User: The target is a thioredoxin family protein from Streptomyces.

Target sequence: MIQVTSSEQYGELLNAEPKVIAMFTAGWCAPAKAITPEFESLSTQYETVAFLSIDIDTNEEVAGQYGASVLPMFIALREGQKVGTLKGADREGLRRMVRVFAAS

Starting minibinder: NLEMIVREYEYKGYVIRVELELTEDEGELSFVVTYFVARAEDADPEKTILALGVQSGPVTIELWKNEDFIEEKINEALEDGKEEVDELLQ

The predicted pose of the binder on its target:
Amino acid sequence: MIQVTSSEQYGELLNAEPKVIAMFTAGWCAPAKAITPEFESLSTQYETVAFLSIDIDTNEEVAGQYGASVLPMFIALREGQKVGTLKGADREGLRRMVRVFAAS
Amino acid sequence: NLEMIVREYEYKGYVIRVELELTEDEGELSFVVTYFVARAEDADPEKTILALGVQSGPVTIELWKNEDFIEEKINEALEDGKEEVDELLQ
């Protein structure tokens, strides 16, 4: 999993990676921290998908672009275009989203 | 997964596919419902997904056998898929 540190890096990753799943998180959000190990585990299983971790407090421009109002929030992007959203620490939903998206 | 129900619908030139799945993890049963949106003309809509969404939650075998529960989850996902299509058409 890649920890995003700037909006420039985020743009470069979207341009370089055909399939991206971005997790919006925060250090103060316990549900987001609790699901992070699952997100990391999925990132090692699905190597055709780039898994991004985006802390909303240090990436305000990117977070504002997607309206990250519920944390954690997961966005699937194909060739830089949002194709899916999952809101909340839904482990089974996350596993399903990843499996379906990776196979697409 | 233990069981899967698949439905497909056409809406304004798009296909909305809904998959409702019964799954088990660490002894706990869950439903997982997924919708996919693709153009009706695409040869392989699973490879050309324009939108997807997922919802899951706990379930019992009794509830899974309840036809009203099954139809409710499918219809909720279908309506979400229709909203995605309407958004694509804006």

Every structure and binding effect discussed here is computed rather than measured.

The first design combines E19Q and L52F. Binder Glu19 forms a salt bridge with target Arg96, while binder Leu52 pairs its backbone with target Val83 and touches Gly84 and Met97. What happens to binding?

Advisor: It is predicted to go up, and this becomes the working design. Gln19 has no steady contact, and binder Thr34 loses its hydrogen bond to target Arg96. Phe52 nestles among target Ala76, Val83, Gly84, Met97, Val100 and Phe101, adding a backbone bond to Thr85. Filling this hydrophobic pocket probably helps, though neither substitution is tested alone.

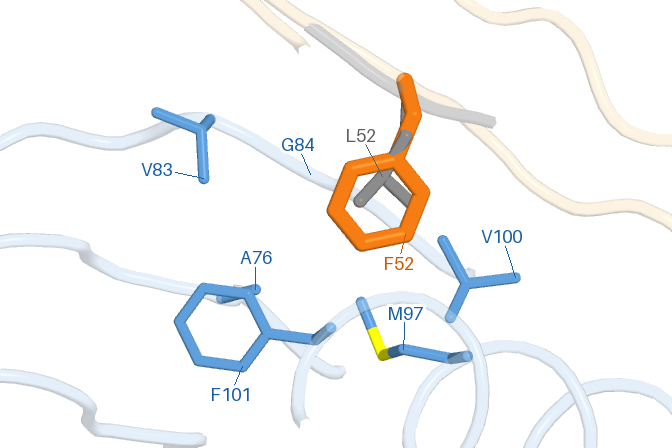
L52F, with the old side chain gray, the new one orange, and target Ala76, Val83, Gly84, Met97, Val100 and Phe101 blue. Dashes in these pictures mark polar contacts in a single prediction; a bond that most other predictions lack is treated as absent in the text.

User: Binder Ser56, on strand 4, hydrogen-bonds to target Asp90 and Gly93. Is S56H better, worse or the same for binding?

Advisor: Worse, by prediction. His56 still bonds to target Asp90 and touches Glu92, but the Gly93 bond disappears, as does binder Phe52's backbone bond to target Thr85. The ring may be too bulky for the strand to sit closely.

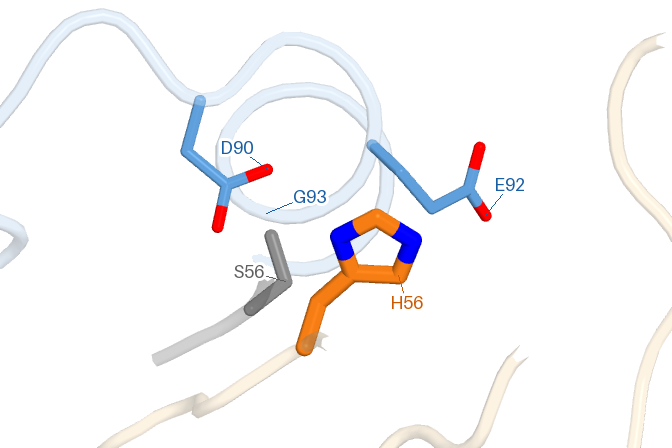
S56H beside target Asp90, Glu92 and Gly93.

User: Binder Ile49, in a loop, bonds through its backbone to target Arg78. Does I49A sacrifice binding strength?

Advisor: No, predicted strength is about the same. Ala49 only grazes target Arg78, suggesting that this contact contributes little. The working design keeps Ile49.

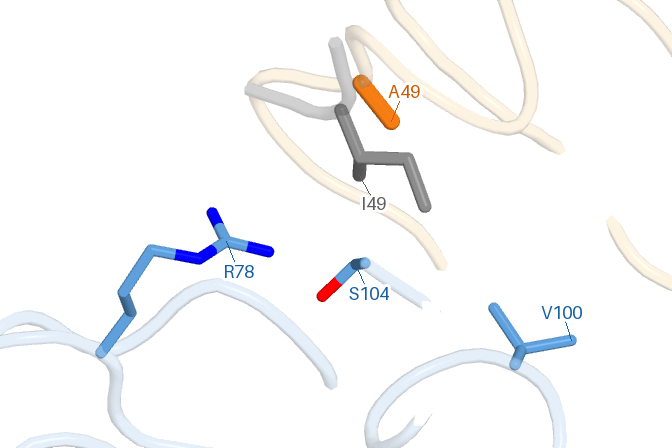
I49A with target Arg78, Val100 and Ser104.

User: Binder Val32, on strand 3, rests against target Arg96. How would binding shift with V32Q?

Advisor: It is expected to weaken. Gln32 bonds to target Asp90 and binder Thr34 regains target Arg96, but binder Asp25 loses its salt bridge to target Arg95, and binder Val54 comes away from target Gly93 and Met97. The longer, polar side chain seems to disturb neighbouring packing.

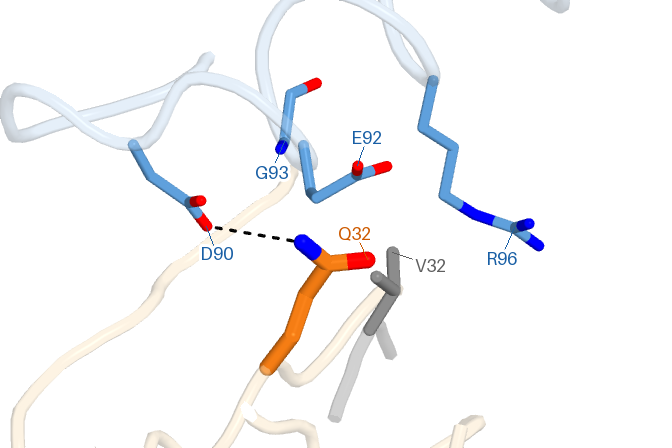
V32Q near target Asp90, Glu92, Gly93 and Arg96.

User: Binder Gln55, on strand 4, just brushes target Asp90. Does the Q55E design hold on as well?

Advisor: Yes, and far better in the prediction, so it becomes the working design. Glu55 lies against target Lys87, which also gains a salt bridge from Asp80 on the binder's second helix. The added negative charge plausibly suits that positive lysine.

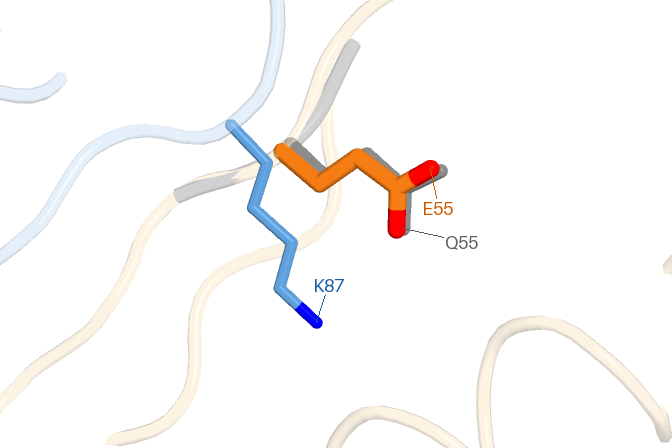
Q55E beside target Lys87.

User: Binder Ile49 bonds to target Arg78, and binder Phe52 fills the hydrophobic pocket. Does I49R with F52N retain, exceed or fall short of the working design's binding?

Advisor: It is predicted to fall far short, with no reliable bound arrangement. Putting a small polar amide in place of the pocket's aromatic ring is the likely cause, although Arg49 could contribute.

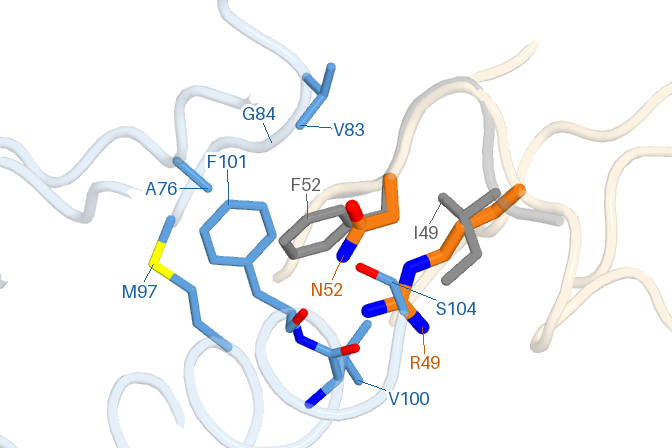
F52N and I49R laid onto the earlier pose, near target Ala76, Val83, Met97, Val100, Phe101 and Ser104.

User: Binder Gly53, on strand 4, hardly contacts target Thr85. What happens to binding with G53T?

Advisor: Predicted binding drops steeply, and the binder cannot be placed with confidence. There may be no room for a branched side chain here, or the strand may need glycine's backbone freedom.

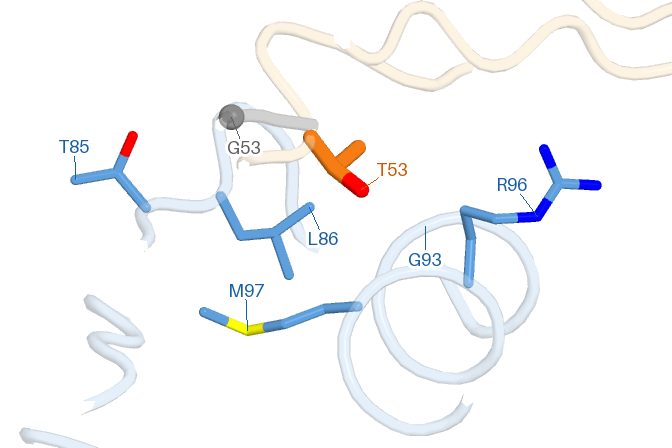
G53T laid onto the earlier pose, near target Thr85, Leu86 and Met97.

User: Binder Glu55 leans on target Lys87. Is E55R better, worse or the same?

Advisor: Far worse, as modelled. Arg55 finds no steady partner, and target Lys87 loses both its salt bridge with binder Asp80 and its backbone bond with binder Val54. Repulsion between arginine and lysine is a reasonable explanation.

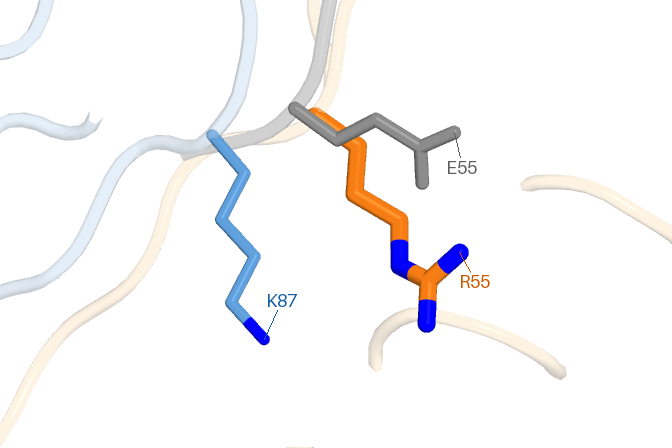
E55R beside target Lys87.

User: Binder Val54 pairs its backbone with target Thr85 and Lys87 and sits against Leu86, Gly93, Arg96 and Met97. Does V54S sacrifice strength?

Advisor: Yes, a great deal of predicted strength is lost, and no convincing complex emerges. Serine is probably too small and polar to cover this largely nonpolar patch.

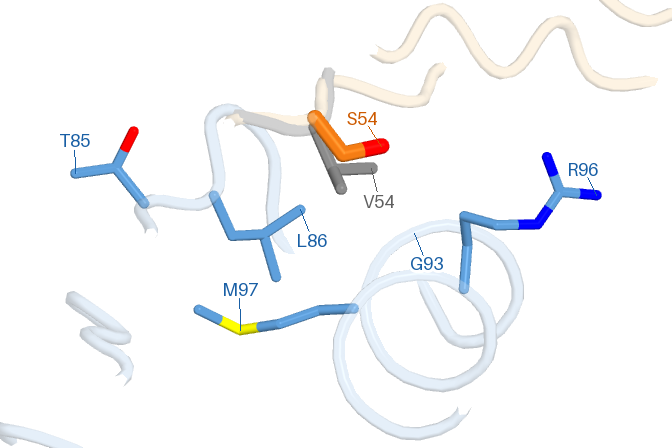
V54S laid onto the earlier pose, among target Thr85, Leu86, Gly93, Arg96 and Met97.

User: Binder Phe52 touches target Ala76, Val83, Gly84, Met97, Val100 and Phe101. How would binding shift with F52Y?

Advisor: It is predicted to weaken greatly. Tyr52 stays in the pocket and bonds to target Met97's backbone, but loses Phe101. Binder Ser56 gains a backbone bond to target Asp90, yet binder Val54 loses target Leu86 and Lys87, and binder Glu55 also leaves that lysine. Accommodating the hydroxyl apparently displaces the strand.

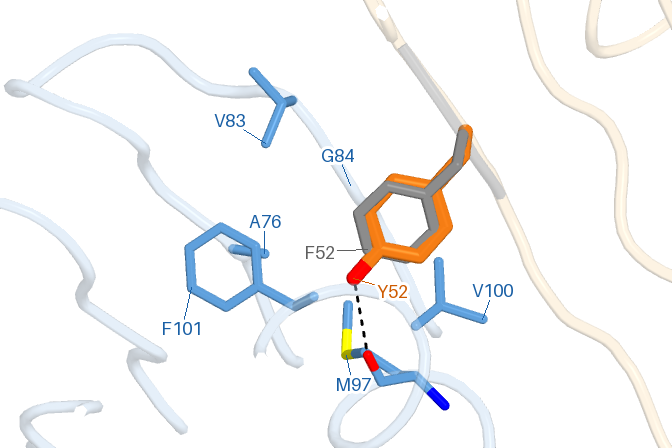
F52Y among target Ala76, Val83, Gly84, Met97, Val100 and Phe101.

User: E55W replaces the binder glutamate lying against target Lys87. Does this design hold on as well?

Advisor: No, it is expected to hold less well. Trp55 only skims target Leu86 and Asp90. Binder Val54 loses both backbone bonds and binder Asp80 its salt bridge, despite new bonds from binder Lys47 and Ser56 to target Ala103 and Asp90, respectively. The large ring probably disrupts strand pairing.

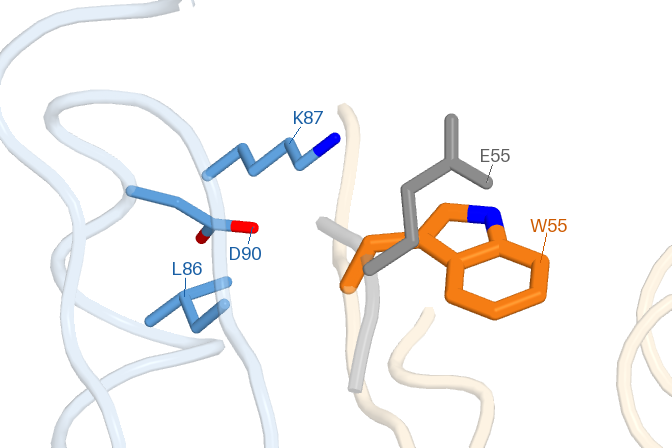
E55W near target Leu86, Lys87 and Asp90.

User: Binder Glu26, in a loop, makes marginal contact with target Arg91. Does E26W retain, exceed or fall short of the current binding?

Advisor: It roughly retains it, by prediction. Trp26 makes equally little contact with target Arg91, so the position seems peripheral. The working design keeps Glu26.

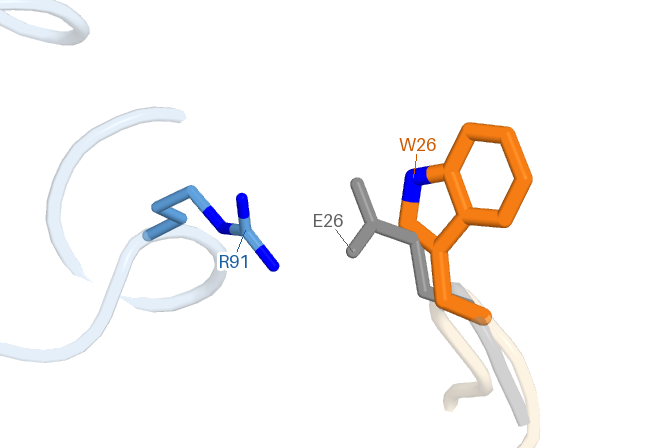
E26W beside target Arg91.

User: Binder Phe36, on strand 3, presses against target Val100. What happens to binding with F36L?

Advisor: Computed binding goes down. Leu36 scarcely reaches target Val100, suggesting that this hydrophobic contact needs the longer reach of the ring.

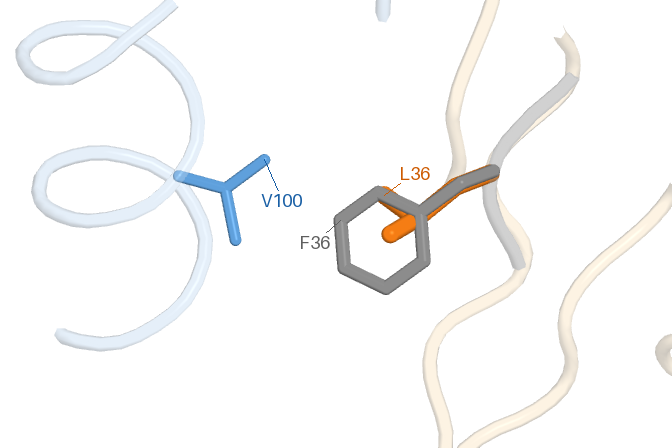
F36L beside target Val100.

User: Binder Glu55 touches target Lys87, while binder Ser56 bonds to that lysine's backbone and to target Asp90 and Gly93. Is E55M with S56D better, worse or the same?

Advisor: About the same in the prediction, so neither is carried forward. Met55 still lies against target Lys87. Asp56 keeps the bonds to target Lys87 and Gly93 and touches Gly88, but sits near the like charge of Asp90. Binder Thr23 and Val32 gain contacts with target Glu92 and Gly93, respectively. Preserving the lysine contacts may be enough, though opposing effects could also cancel.

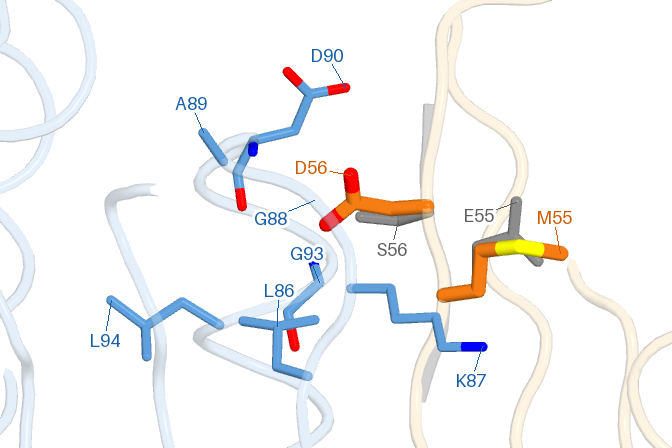
E55M and S56D near target Lys87, Gly88, Asp90 and Gly93.

User: Binder Ala51, on strand 4, lightly brushes target Val83. Does A51K sacrifice strength?

Advisor: No, predicted strength improves, and Lys51 joins the working design. It lies along target Val83 and hydrogen-bonds to the backbone of Lys82, while binder Thr23 gains contact with target Glu92. Lysine's long chain likely supplies packing and a polar tip that alanine lacks.

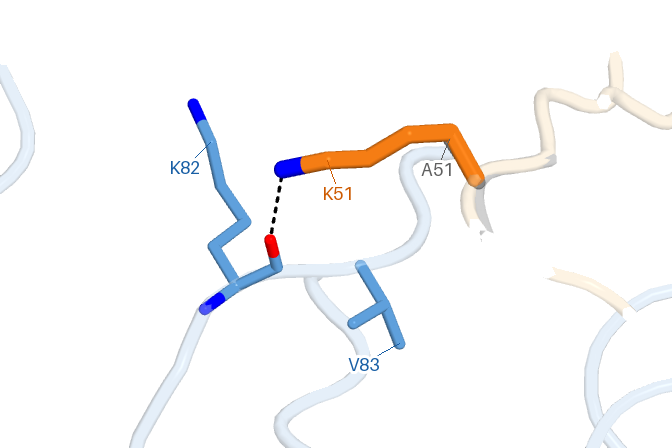
A51K beside target Lys82 and Val83.

User: Binder Ser56 bonds to target Lys87, Asp90 and Gly93, and binder Asp80 forms a salt bridge with that lysine. How would binding shift with S56Q and D80M together?

Advisor: It is expected to weaken sharply, with no dependable placement of the binder. Methionine cannot form the salt bridge, and glutamine may be too long for serine's niche, but their effects cannot be separated.

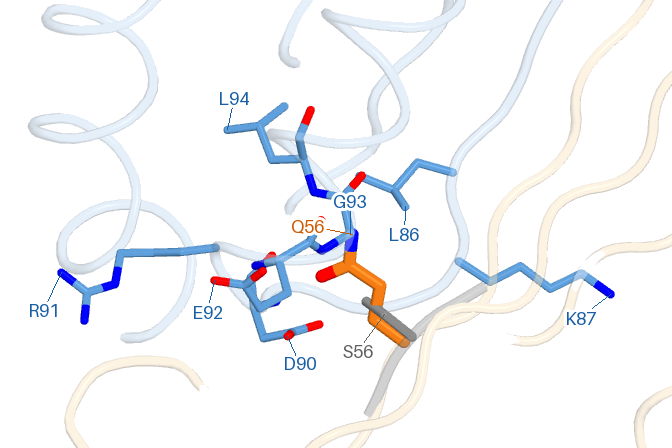
S56Q laid onto the earlier pose, near target Lys87, Asp90, Glu92 and Gly93.

User: Binder Val54 covers target Leu86, Gly93, Arg96 and Met97. Does the V54K design hold on as well?

Advisor: No, its predicted hold is far weaker, and its position is uncertain. Lysine would probably crowd this patch and bury a positive charge near target Arg96.

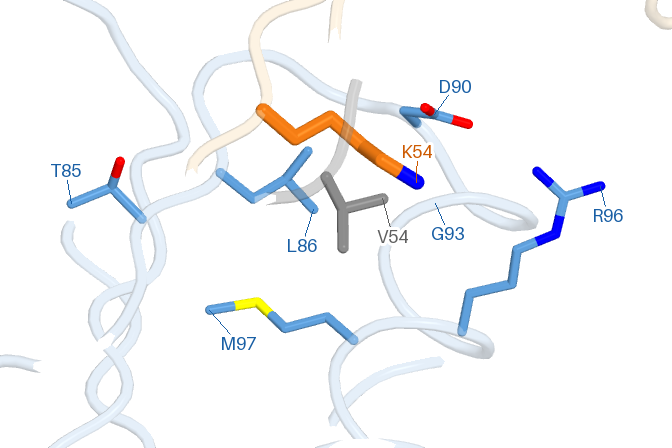
V54K among target Thr85, Leu86, Asp90, Gly93, Arg96 and Met97.

User: Binder Ser56 offers its hydroxyl to target Asp90 and Gly93. Does S56G retain, exceed or fall short of the working design's binding?

Advisor: It falls far short in the prediction, yielding no trustworthy bound structure. Glycine removes the hydroxyl and adds flexibility, which may loosen this end of the strand.

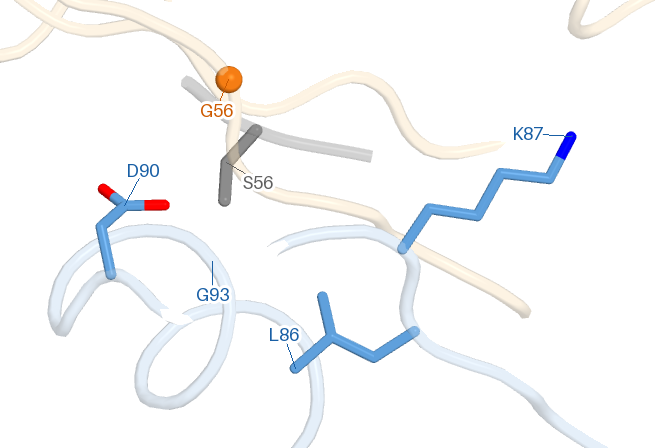
S56G laid onto the earlier pose, near target Leu86, Lys87, Asp90 and Gly93.

User: V54N replaces the binder valine that touches target Leu86, Gly93, Arg96 and Met97. What happens to binding?

Advisor: Modelled binding falls steeply, with no well-defined complex. Asparagine is near valine in size, so this result, alongside serine and lysine, suggests a need for nonpolar character, and perhaps for valine's tendency to form strands.

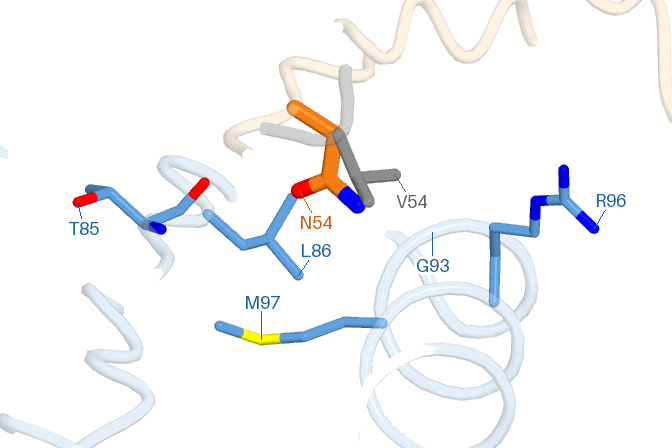
V54N laid onto the earlier pose, among target Thr85, Leu86, Gly93, Arg96 and Met97.

User: Which design is best overall, and what does this target want from a binder?

Advisor: The best carries E19Q, A51K, L52F and Q55E, and is predicted to bind far better than the start, with a confidently modelled interface.

Final sequence: NLEMIVREYEYKGYVIRVQLELTEDEGELSFVVTYFVARAEDADPEKTILKFGVESGPVTIELWKNEDFIEEKINEALEDGKEEVDELLQ

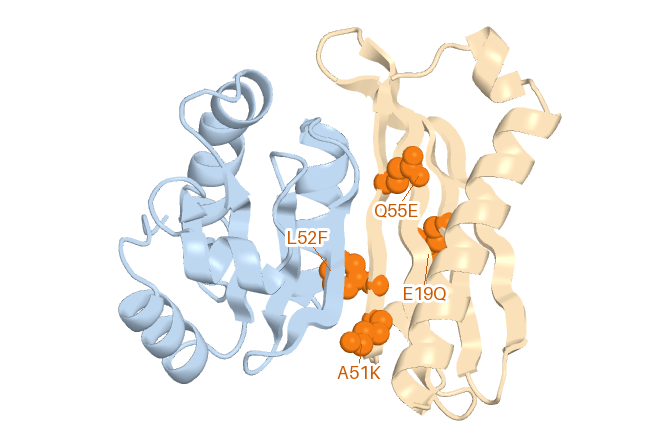
The final complex, with the target pale blue, the binder pale orange and side chains that differ from the start as orange spheres.

The predictions favor a binder whose fourth strand pairs its backbone with target Val83, Thr85 and Lys87. Along that binder strand, they favor lysine at 51, phenylalanine in the hydrophobic pocket at 52, glycine at 53 and nonpolar valine at 54. Position 55 suits a side chain that lies against target Lys87 and leaves its salt bridge with binder Asp80 intact, while 56 suits a short hydrogen-bonding one. Glutamate and serine fill these roles, with methionine and aspartate comparable as a pair.

On the neighbouring binder strand, Val32 and Phe36 supply packing against the target helix, and further out binder Glu21 and Asp25 pair with its arginines. Binder loop positions 26 and 49 appear more tolerant.

The predictions disfavor polar groups at binder positions 32, 52 and 54, a smaller side chain at 36, threonine at 53, positive charge or a bulky ring at 55, and either bulk or glycine at 56. A new hydrogen bond does not appear to repay disturbed packing or strand pairing.